# Nanobody substitutions against a PqqD family chaperone

The target was a lasso peptide biosynthesis PqqD family chaperone from Exiguobacterium.

Target sequence: MMETLKANRKFLRKEDILASEMDGELVMMSVTQGKYFSIGQSGVAIWGLLDQERTITELVHLLQERYEVDEETCRTEVTRFIELLVQKELVEVK

Starting nanobody, numbered sequentially along the chain: QVQLQESGGGLVAAGGSLRLSCAASGNISRIYTMGWYRQAPGKERELVASITTGGTTLYADSVKGRFTISRDNAKNTVYLAMASLKPEDTAVYYCAAWLGPRRPFFLTDLSAPDYWGQGTQVTVSS

All structures and binding effects described here were predicted by computation, and none was measured.

## Mutant 1

The nanobody substitutions Y32->D in CDR1 and F105->L, L107->R and L110->N in CDR3 were predicted to be severely damaging. No reliable complex was obtained, and the starting design remained the parent sequence.

Y32 had hydrogen-bonded to target E25, which aspartate might repel. F105 had rested against target S42, I46, E77, V78 and F81, L107 against target F37, I39, L85, K88 and L90, and L110 against target Y36 and F37. Smaller or polar side chains probably suited these largely hydrophobic surfaces poorly.

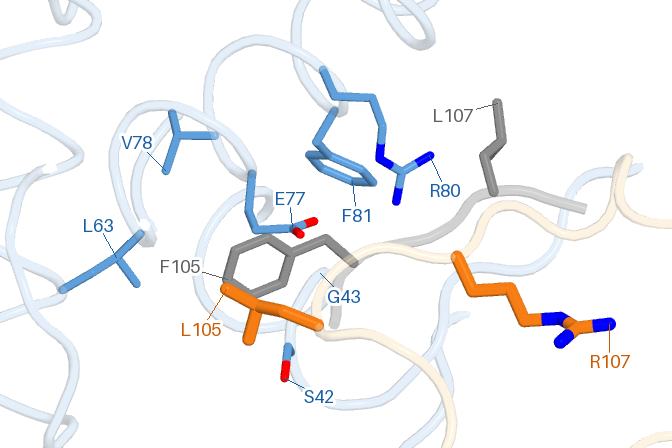
F105->L and L107->R near target S42, E77, V78 and F81, with old side chains gray, new ones orange and target residues blue. Only one of the repeated predictions is pictured each time, with dashes for its possible hydrogen bonds; the text goes by what most predictions agree on, which may be fewer bonds.

## Mutant 2

With T52->S in CDR2 and P101->E in CDR3, predicted affinity rose, and this mutant became the parent sequence.

S52 kept the hydrogen bond to target E25 but lacked threonine's packing against it. Whereas P101 had made no consistent contact, E101 formed a salt bridge with target R80. That charge pair may have outweighed the loss of a backbone hydrogen bond from binder P104 to target S42, although neither substitution was tested alone.

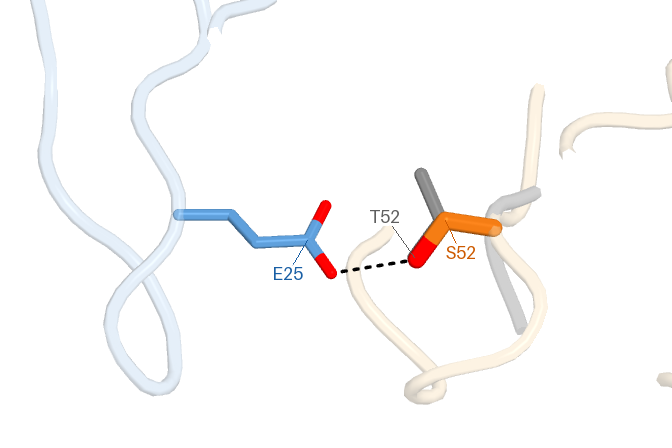
T52->S beside target E25.

## Mutant 3

Combining L58->N in CDR2 with E101->S, R103->G and F106->Y in CDR3 made the modelled interaction much weaker, and the parent sequence was kept.

N58 still touched target V27 but lost leucine's contact with target Y36. Salt bridges from binder E101 to target R80 and from binder R103 to target E77 both disappeared. Y106 retained the backbone hydrogen bond to target G40, while its packing shifted to target Q41. Losing hydrophobic contact and charge pairing together plausibly explained the decline.

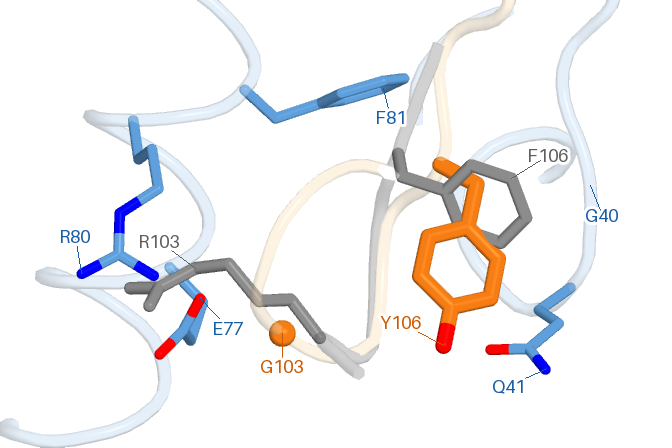
F106->Y and R103->G with target G40, Q41, E77, R80 and F81.

## Mutant 4

The CDR3 substitutions G100->P, R103->G, P104->F and T108->I were together expected to enhance affinity, and all were carried forward.

P104 had only packed against target E77, whereas F104 lay against both target S42 and E77 and hydrogen-bonded to them through its backbone. G103 gave up the salt bridge to target E77 but also removed a positive charge from beside target R80. P100 made no stable contact, and I108 preserved the backbone hydrogen bond to target S38. Binder E101 lost its pairing with target R80 and, along with binder L107, came to rest on target L84. A closer loop fit may have offset the lost salt bridges.

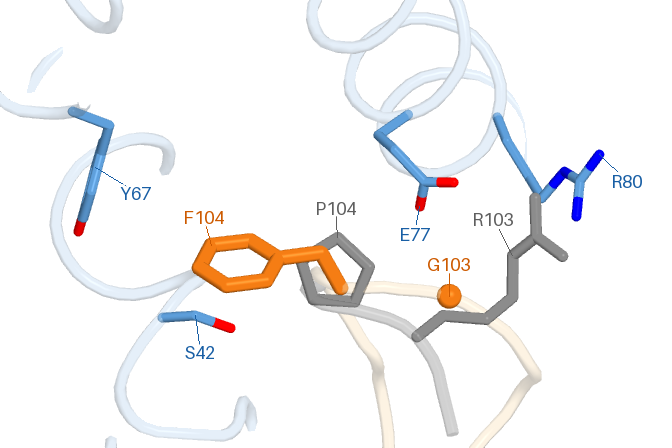
P104->F and R103->G near target S42, Y67, E77 and R80.

## Mutant 5

Predicted affinity fell with T56->E and L58->V in CDR2 plus R102->D and F104->H in CDR3, so none was retained.

T56 had hydrogen-bonded to target E25 and the backbone of target M22. E56 made neither bond and lay against the like-charged E25, which was probably unfavorable. V58 kept leucine's packing partners, and D102 gained a backbone hydrogen bond to target R80. H104 hydrogen-bonded to target E77 but lost target S42. Binder F105 and L110 also lost contact with target V78 and F37, respectively.

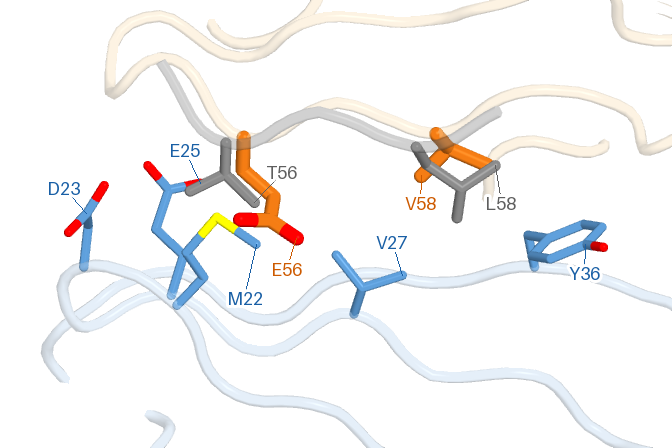
T56->E and L58->V near target M22, D23, E25, V27 and Y36.

## Mutant 6

The single CDR3 reversion I108->T was inferior by the score, and isoleucine stayed.

Both residues made the same backbone hydrogen bond to target S38, so the contacts did not explain the difference. The comparison nevertheless suggested that I108 had contributed to the gain in mutant 4.

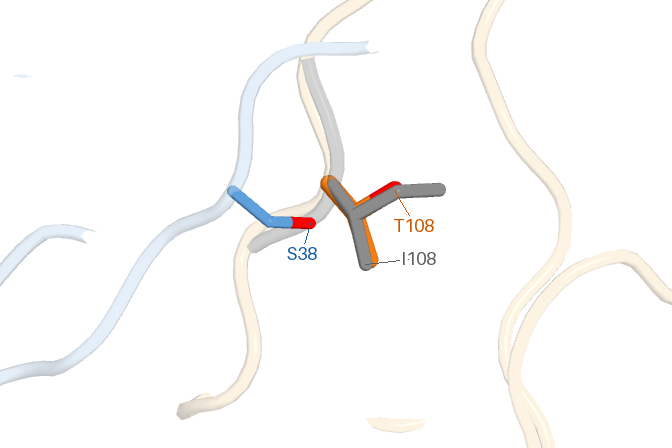
I108->T beside target S38.

## Mutant 7

A mutant carrying Y32->W in CDR1, G55->N in CDR2, and D109->L and L110->F in CDR3 was expected to reduce affinity sharply. It yielded no dependable binding geometry and was dropped.

Tryptophan lacked the hydroxyl with which Y32 could bond to target E25, and leucine could not reproduce the salt bridge from D109 to target K88. Bulk was also added at G55, which had grazed target D23, and at L110, which had sat against target Y36 and F37. Any of these changes could have contributed.

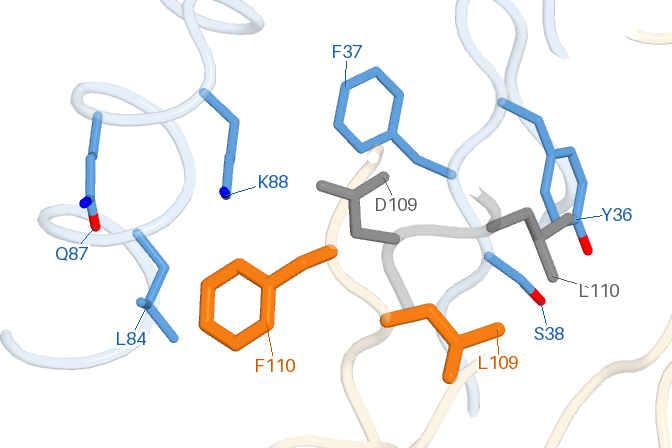
D109->L and L110->F near target Y36, F37, S38 and K88.

## Mutant 8

On its own, R102->G in CDR3 was predicted to be advantageous, giving a new parent sequence.

R102 had only brushed target R80, and G102 likewise made little contact with target R80 and L84. Neighboring binder E101, however, gained a salt bridge to target K88. Glycine may have let the loop adjust while removing a positive charge near R80. The gain came despite lost packing of binder T56 on target M22 and of binder L107 on target I39 and L85.

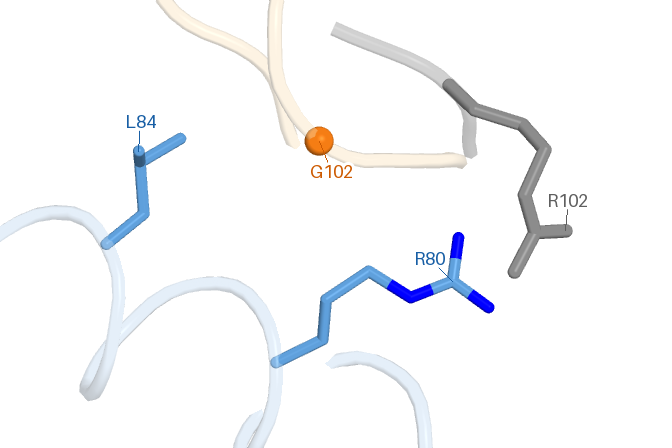
R102->G near target R80 and L84, with the old binder superimposed on the new pose.

## Mutant 9

The modelled interaction became far weaker with F104->R and L107->G in CDR3, and the parent sequence stood.

R104 preserved the backbone hydrogen bonds to target S42 and E77 but no longer packed against S42. L107 had leaned on target F37 and K88, whereas G107 only skimmed the surface around target F37, I39, F81 and L84. Leaving this hydrophobic patch unfilled was a likely cost, though the arginine may have shared responsibility.

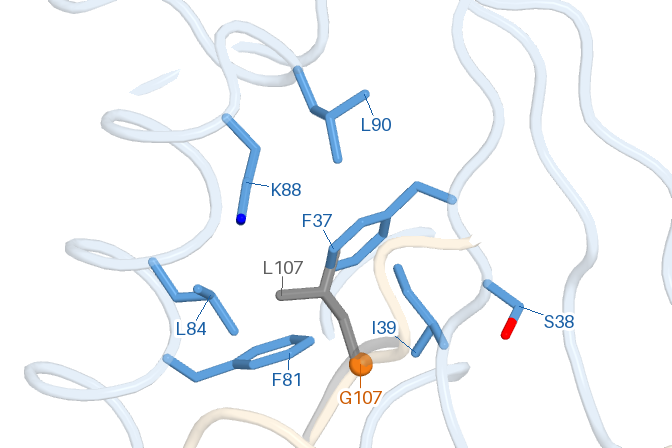
L107->G among target F37, I39, F81, L84, K88 and L90.

## Mutant 10

G103->R and L107->I in CDR3 were predicted to be tolerated, with no clear gain, and were not adopted.

R103 restored packing on target E77 and R80 and the salt bridge to E77, but again brought like charges together at R80. These effects may have cancelled. I107 contacted target F37, I39 and L84 in place of F37 and K88, suggesting that another aliphatic side chain could cover this patch.

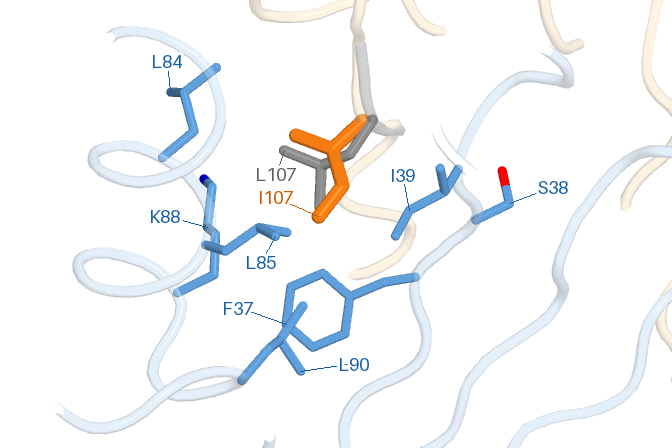
L107->I among target F37, I39, L84, L85, K88 and L90.

## Mutant 11

Predicted affinity was essentially unchanged by G54->R in CDR2 with F104->P, S111->D and A112->K in CDR3, so the parent sequence was kept.

Where G54 had made little contact, R54 packed on target E25 and hydrogen-bonded to target Q41 and the backbone of target D23. P104 lost the packing on target S42 and the backbone bond to target E77. D111 touched target K35 as serine had, and K112 introduced a like charge near target K88. Gains in CDR2 may have balanced losses in CDR3.

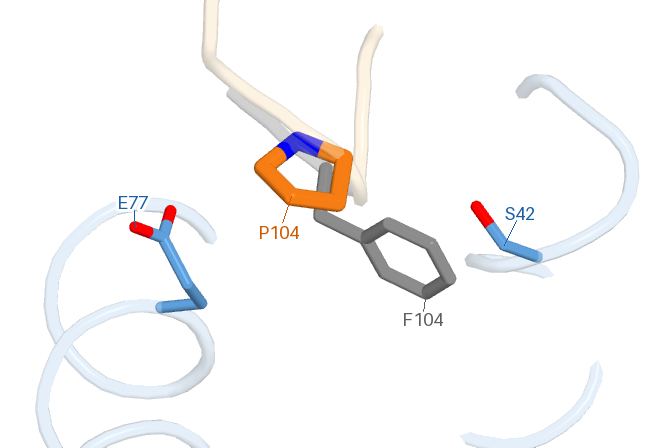
F104->P beside target S42 and E77.

## Mutant 12

The CDR2 substitution L58->F was about equal to the parent sequence by the score and was not carried forward.

Phenylalanine covered target V27 and Y36 just as leucine had, and binder T56 regained contact with target M22. This hydrophobic surface apparently accepted an aromatic ring without rewarding the extra size.

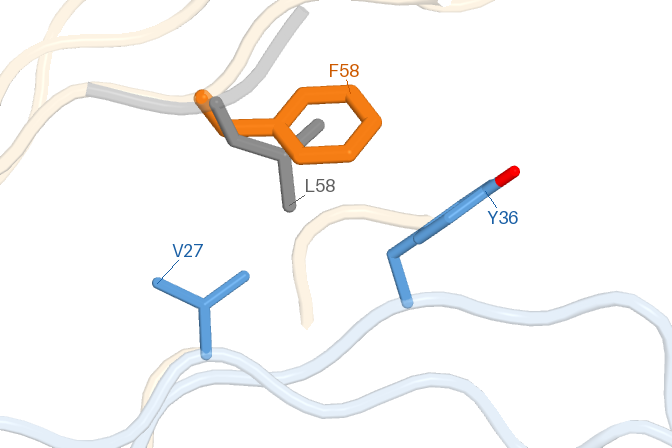
L58->F against target V27 and Y36.

## Mutant 13

Introducing T57->W in CDR2 and L110->W in CDR3 was predicted to be highly damaging, and both were discarded.

W57 packed on target M22, which threonine had scarcely reached. W110 kept its contacts with target Y36 but exchanged target F37 for V27 and S38. Meanwhile, binder L58 lost target V27, binder S52 lost its hydrogen bond to target E25, and binder T56 bonded to E25 instead of the target M22 backbone. The large rings may have crowded CDR2 out of position.

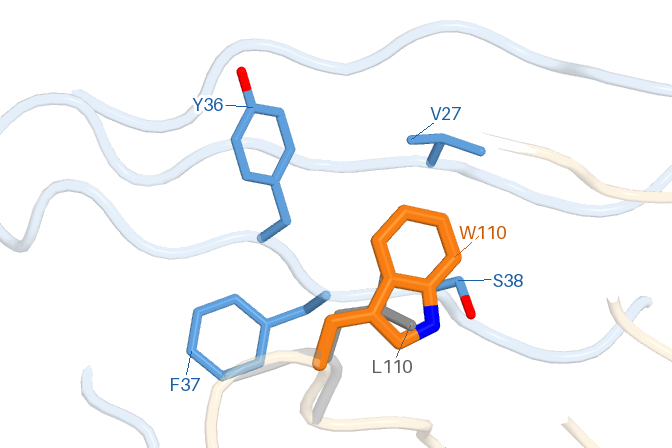
L110->W near target V27, Y36, F37 and S38.

## Mutant 14

Predicted affinity fell steeply with T56->K in CDR2 and D109->Q in CDR3, leaving the parent sequence in place.

K56 lay against target D23 and E25 without forming a salt bridge, and its hydrogen bond went to the backbone of D23 rather than target M22. Binder Y32 lost its packing on E25, and binder S52 its hydrogen bond. Neutral Q109 retained neither the salt bridge to target K88 nor the packing on target F37 and K88. Disruption at both sites probably mattered.

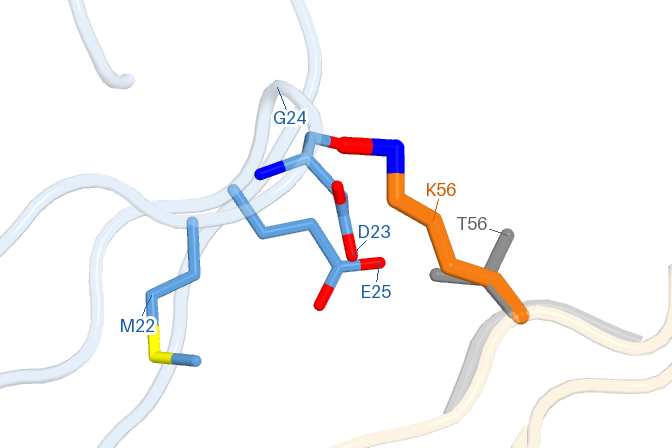
T56->K near target M22, D23, G24 and E25, with the old binder overlaid on the new pose.

## Mutant 15

The CDR3 pair G102->R and G103->S was expected to reduce affinity and was not retained.

S103 added a hydrogen bond to target E77, while R102 found no lasting partner. Binder E101 lost its salt bridge to target K88, and the packing of binder T56 and L107 that had disappeared in mutant 8 returned. This mirrored the earlier change and pointed to R102 as the likelier cause.

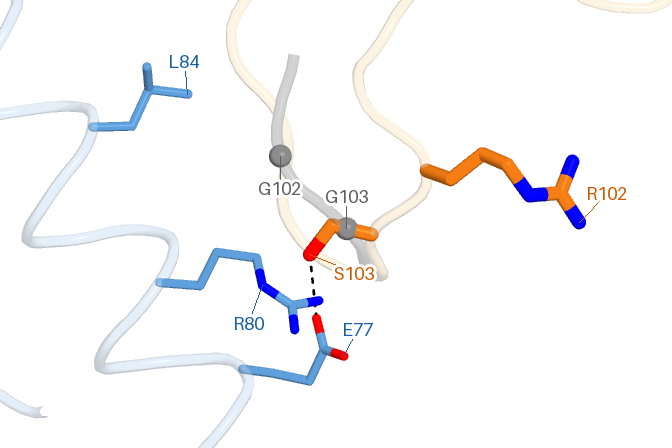
G102->R and G103->S near target E77, R80 and L84.

## Mutant 16

With I108->G alone in CDR3, the modelled interaction got weaker, so isoleucine was again kept.

The backbone hydrogen bond to target S38 persisted, and no lost contact accounted for the result. Since both threonine and glycine were inferior by the score, a larger hydrophobic side chain may have helped support the loop's bound shape.

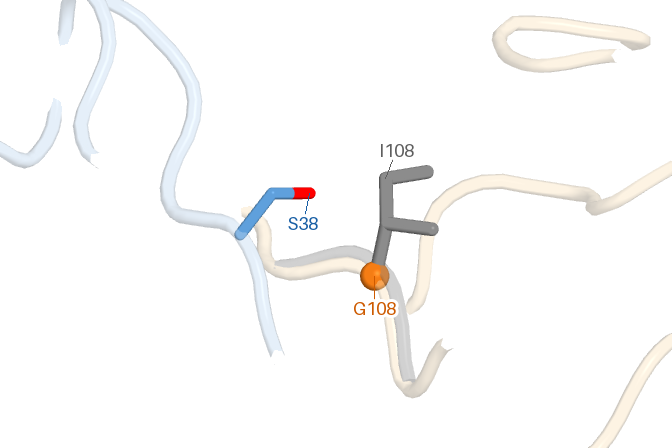
I108->G beside target S38.

## Mutant 17

G103->F in CDR3 was predicted to be neutral, and the parent sequence was unchanged.

The ring packed against target E77 and R80, which glycine had hardly touched. As with arginine in mutant 10, filling this space brought no net benefit, perhaps because the neighboring side chains were charged and flexible and offered little hydrophobic burial.

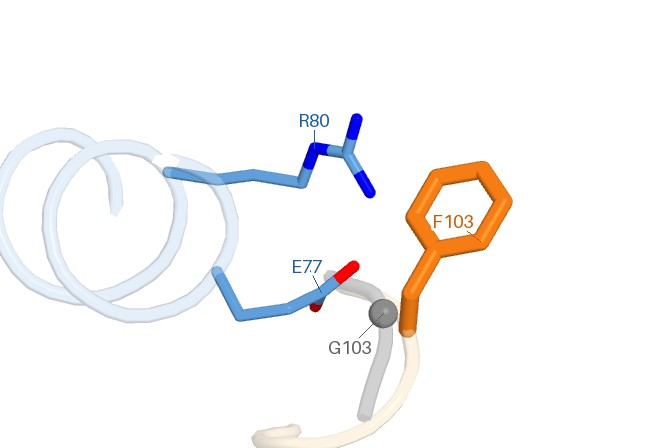
G103->F against target E77 and R80.

## Mutant 18

G54->D in CDR2, combined with F104->L, D109->Y and S111->I in CDR3, was markedly inferior by the score. The complex could not be modelled with confidence, and the mutant was set aside.

D54 placed an acid where glycine had been close to target E25, and Y109 removed the charge that had paired with target K88. The other substitutions altered residues that had rested on target S42 and E77 (F104) and target K35 (S111). Poorer charge matching was a plausible but unproven explanation.

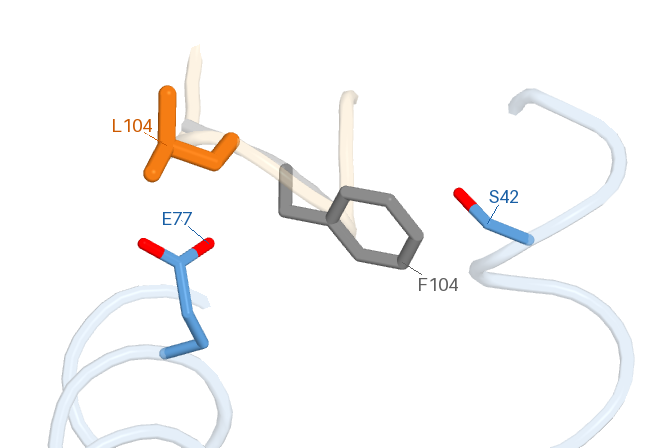
F104->L near target S42 and E77.

## Mutant 19

The substitutions T57->N in CDR2 and D109->I in CDR3 lowered predicted affinity and were not adopted.

N57, like threonine, made only marginal contact with target M22. I109 preserved the packing on target F37 and K88 but could not form the salt bridge. That loss was the more likely cause, and a new hydrogen bond from binder T56 to target E25 apparently did not compensate.

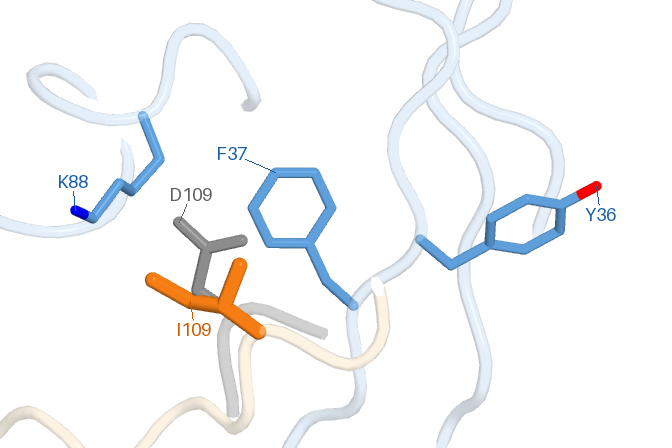
D109->I near target Y36, F37 and K88.

## Final design and predicted preferences of the target

Mutant 8 was the best design overall and was far superior to the starting nanobody by the score, with a confidently modelled interface. It carried T52->S, G100->P, P101->E, R102->G, R103->G, P104->F and T108->I.

Final sequence: QVQLQESGGGLVAAGGSLRLSCAASGNISRIYTMGWYRQAPGKERELVASISTGGTTLYADSVKGRFTISRDNAKNTVYLAMASLKPEDTAVYYCAAWLPEGGFFFLIDLSAPDYWGQGTQVTVSS

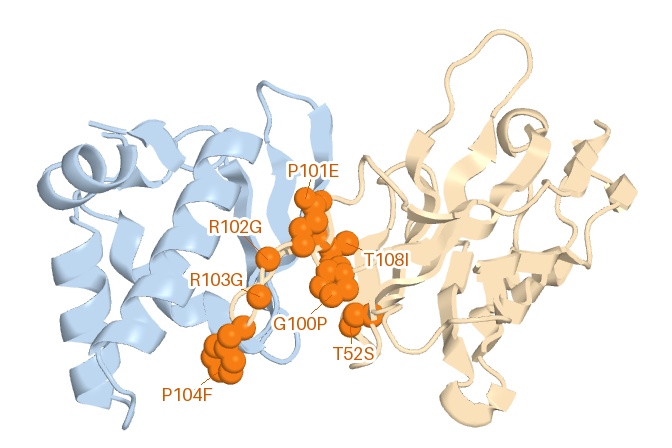
The whole final complex, with the target pale blue, the binder pale orange and side chains that differ from the start shown as orange spheres.

The predictions favored an interface carried mainly by CDR3, with the backbone of binder F106, I108 and L110 hydrogen-bonded to target G40, S38 and Y36. Binder F105 supplied an aromatic ring against target I46, V78 and F81. Position 107 favored leucine or isoleucine over target F37, and position 110 favored leucine, with asparagine, phenylalanine and tryptophan appearing only in much poorer mutants. Single substitutions supported isoleucine at binder position 108 and glycine over arginine at 102. Position 103 was permissive, and 104 accommodated phenylalanine or proline.

Acidic residues at binder positions 101 and 109 were favored for pairing with target K88. Every mutant lacking D109 had lower predicted affinity, although each carried other changes. Near target M22 and E25, the models favored the neutral hydroxyl side chains of binder Y32, S52 and T56. Target V27 and Y36 suited leucine or phenylalanine at binder position 58, with framework L47 also covering Y36.

With the caution that most of the evidence came from combined substitutions, the predictions argued against acids beside target E25, a charged residue at binder position 56, glycine or arginine at 107, paired tryptophans at 57 and 110, and removal of the negative charge at 109.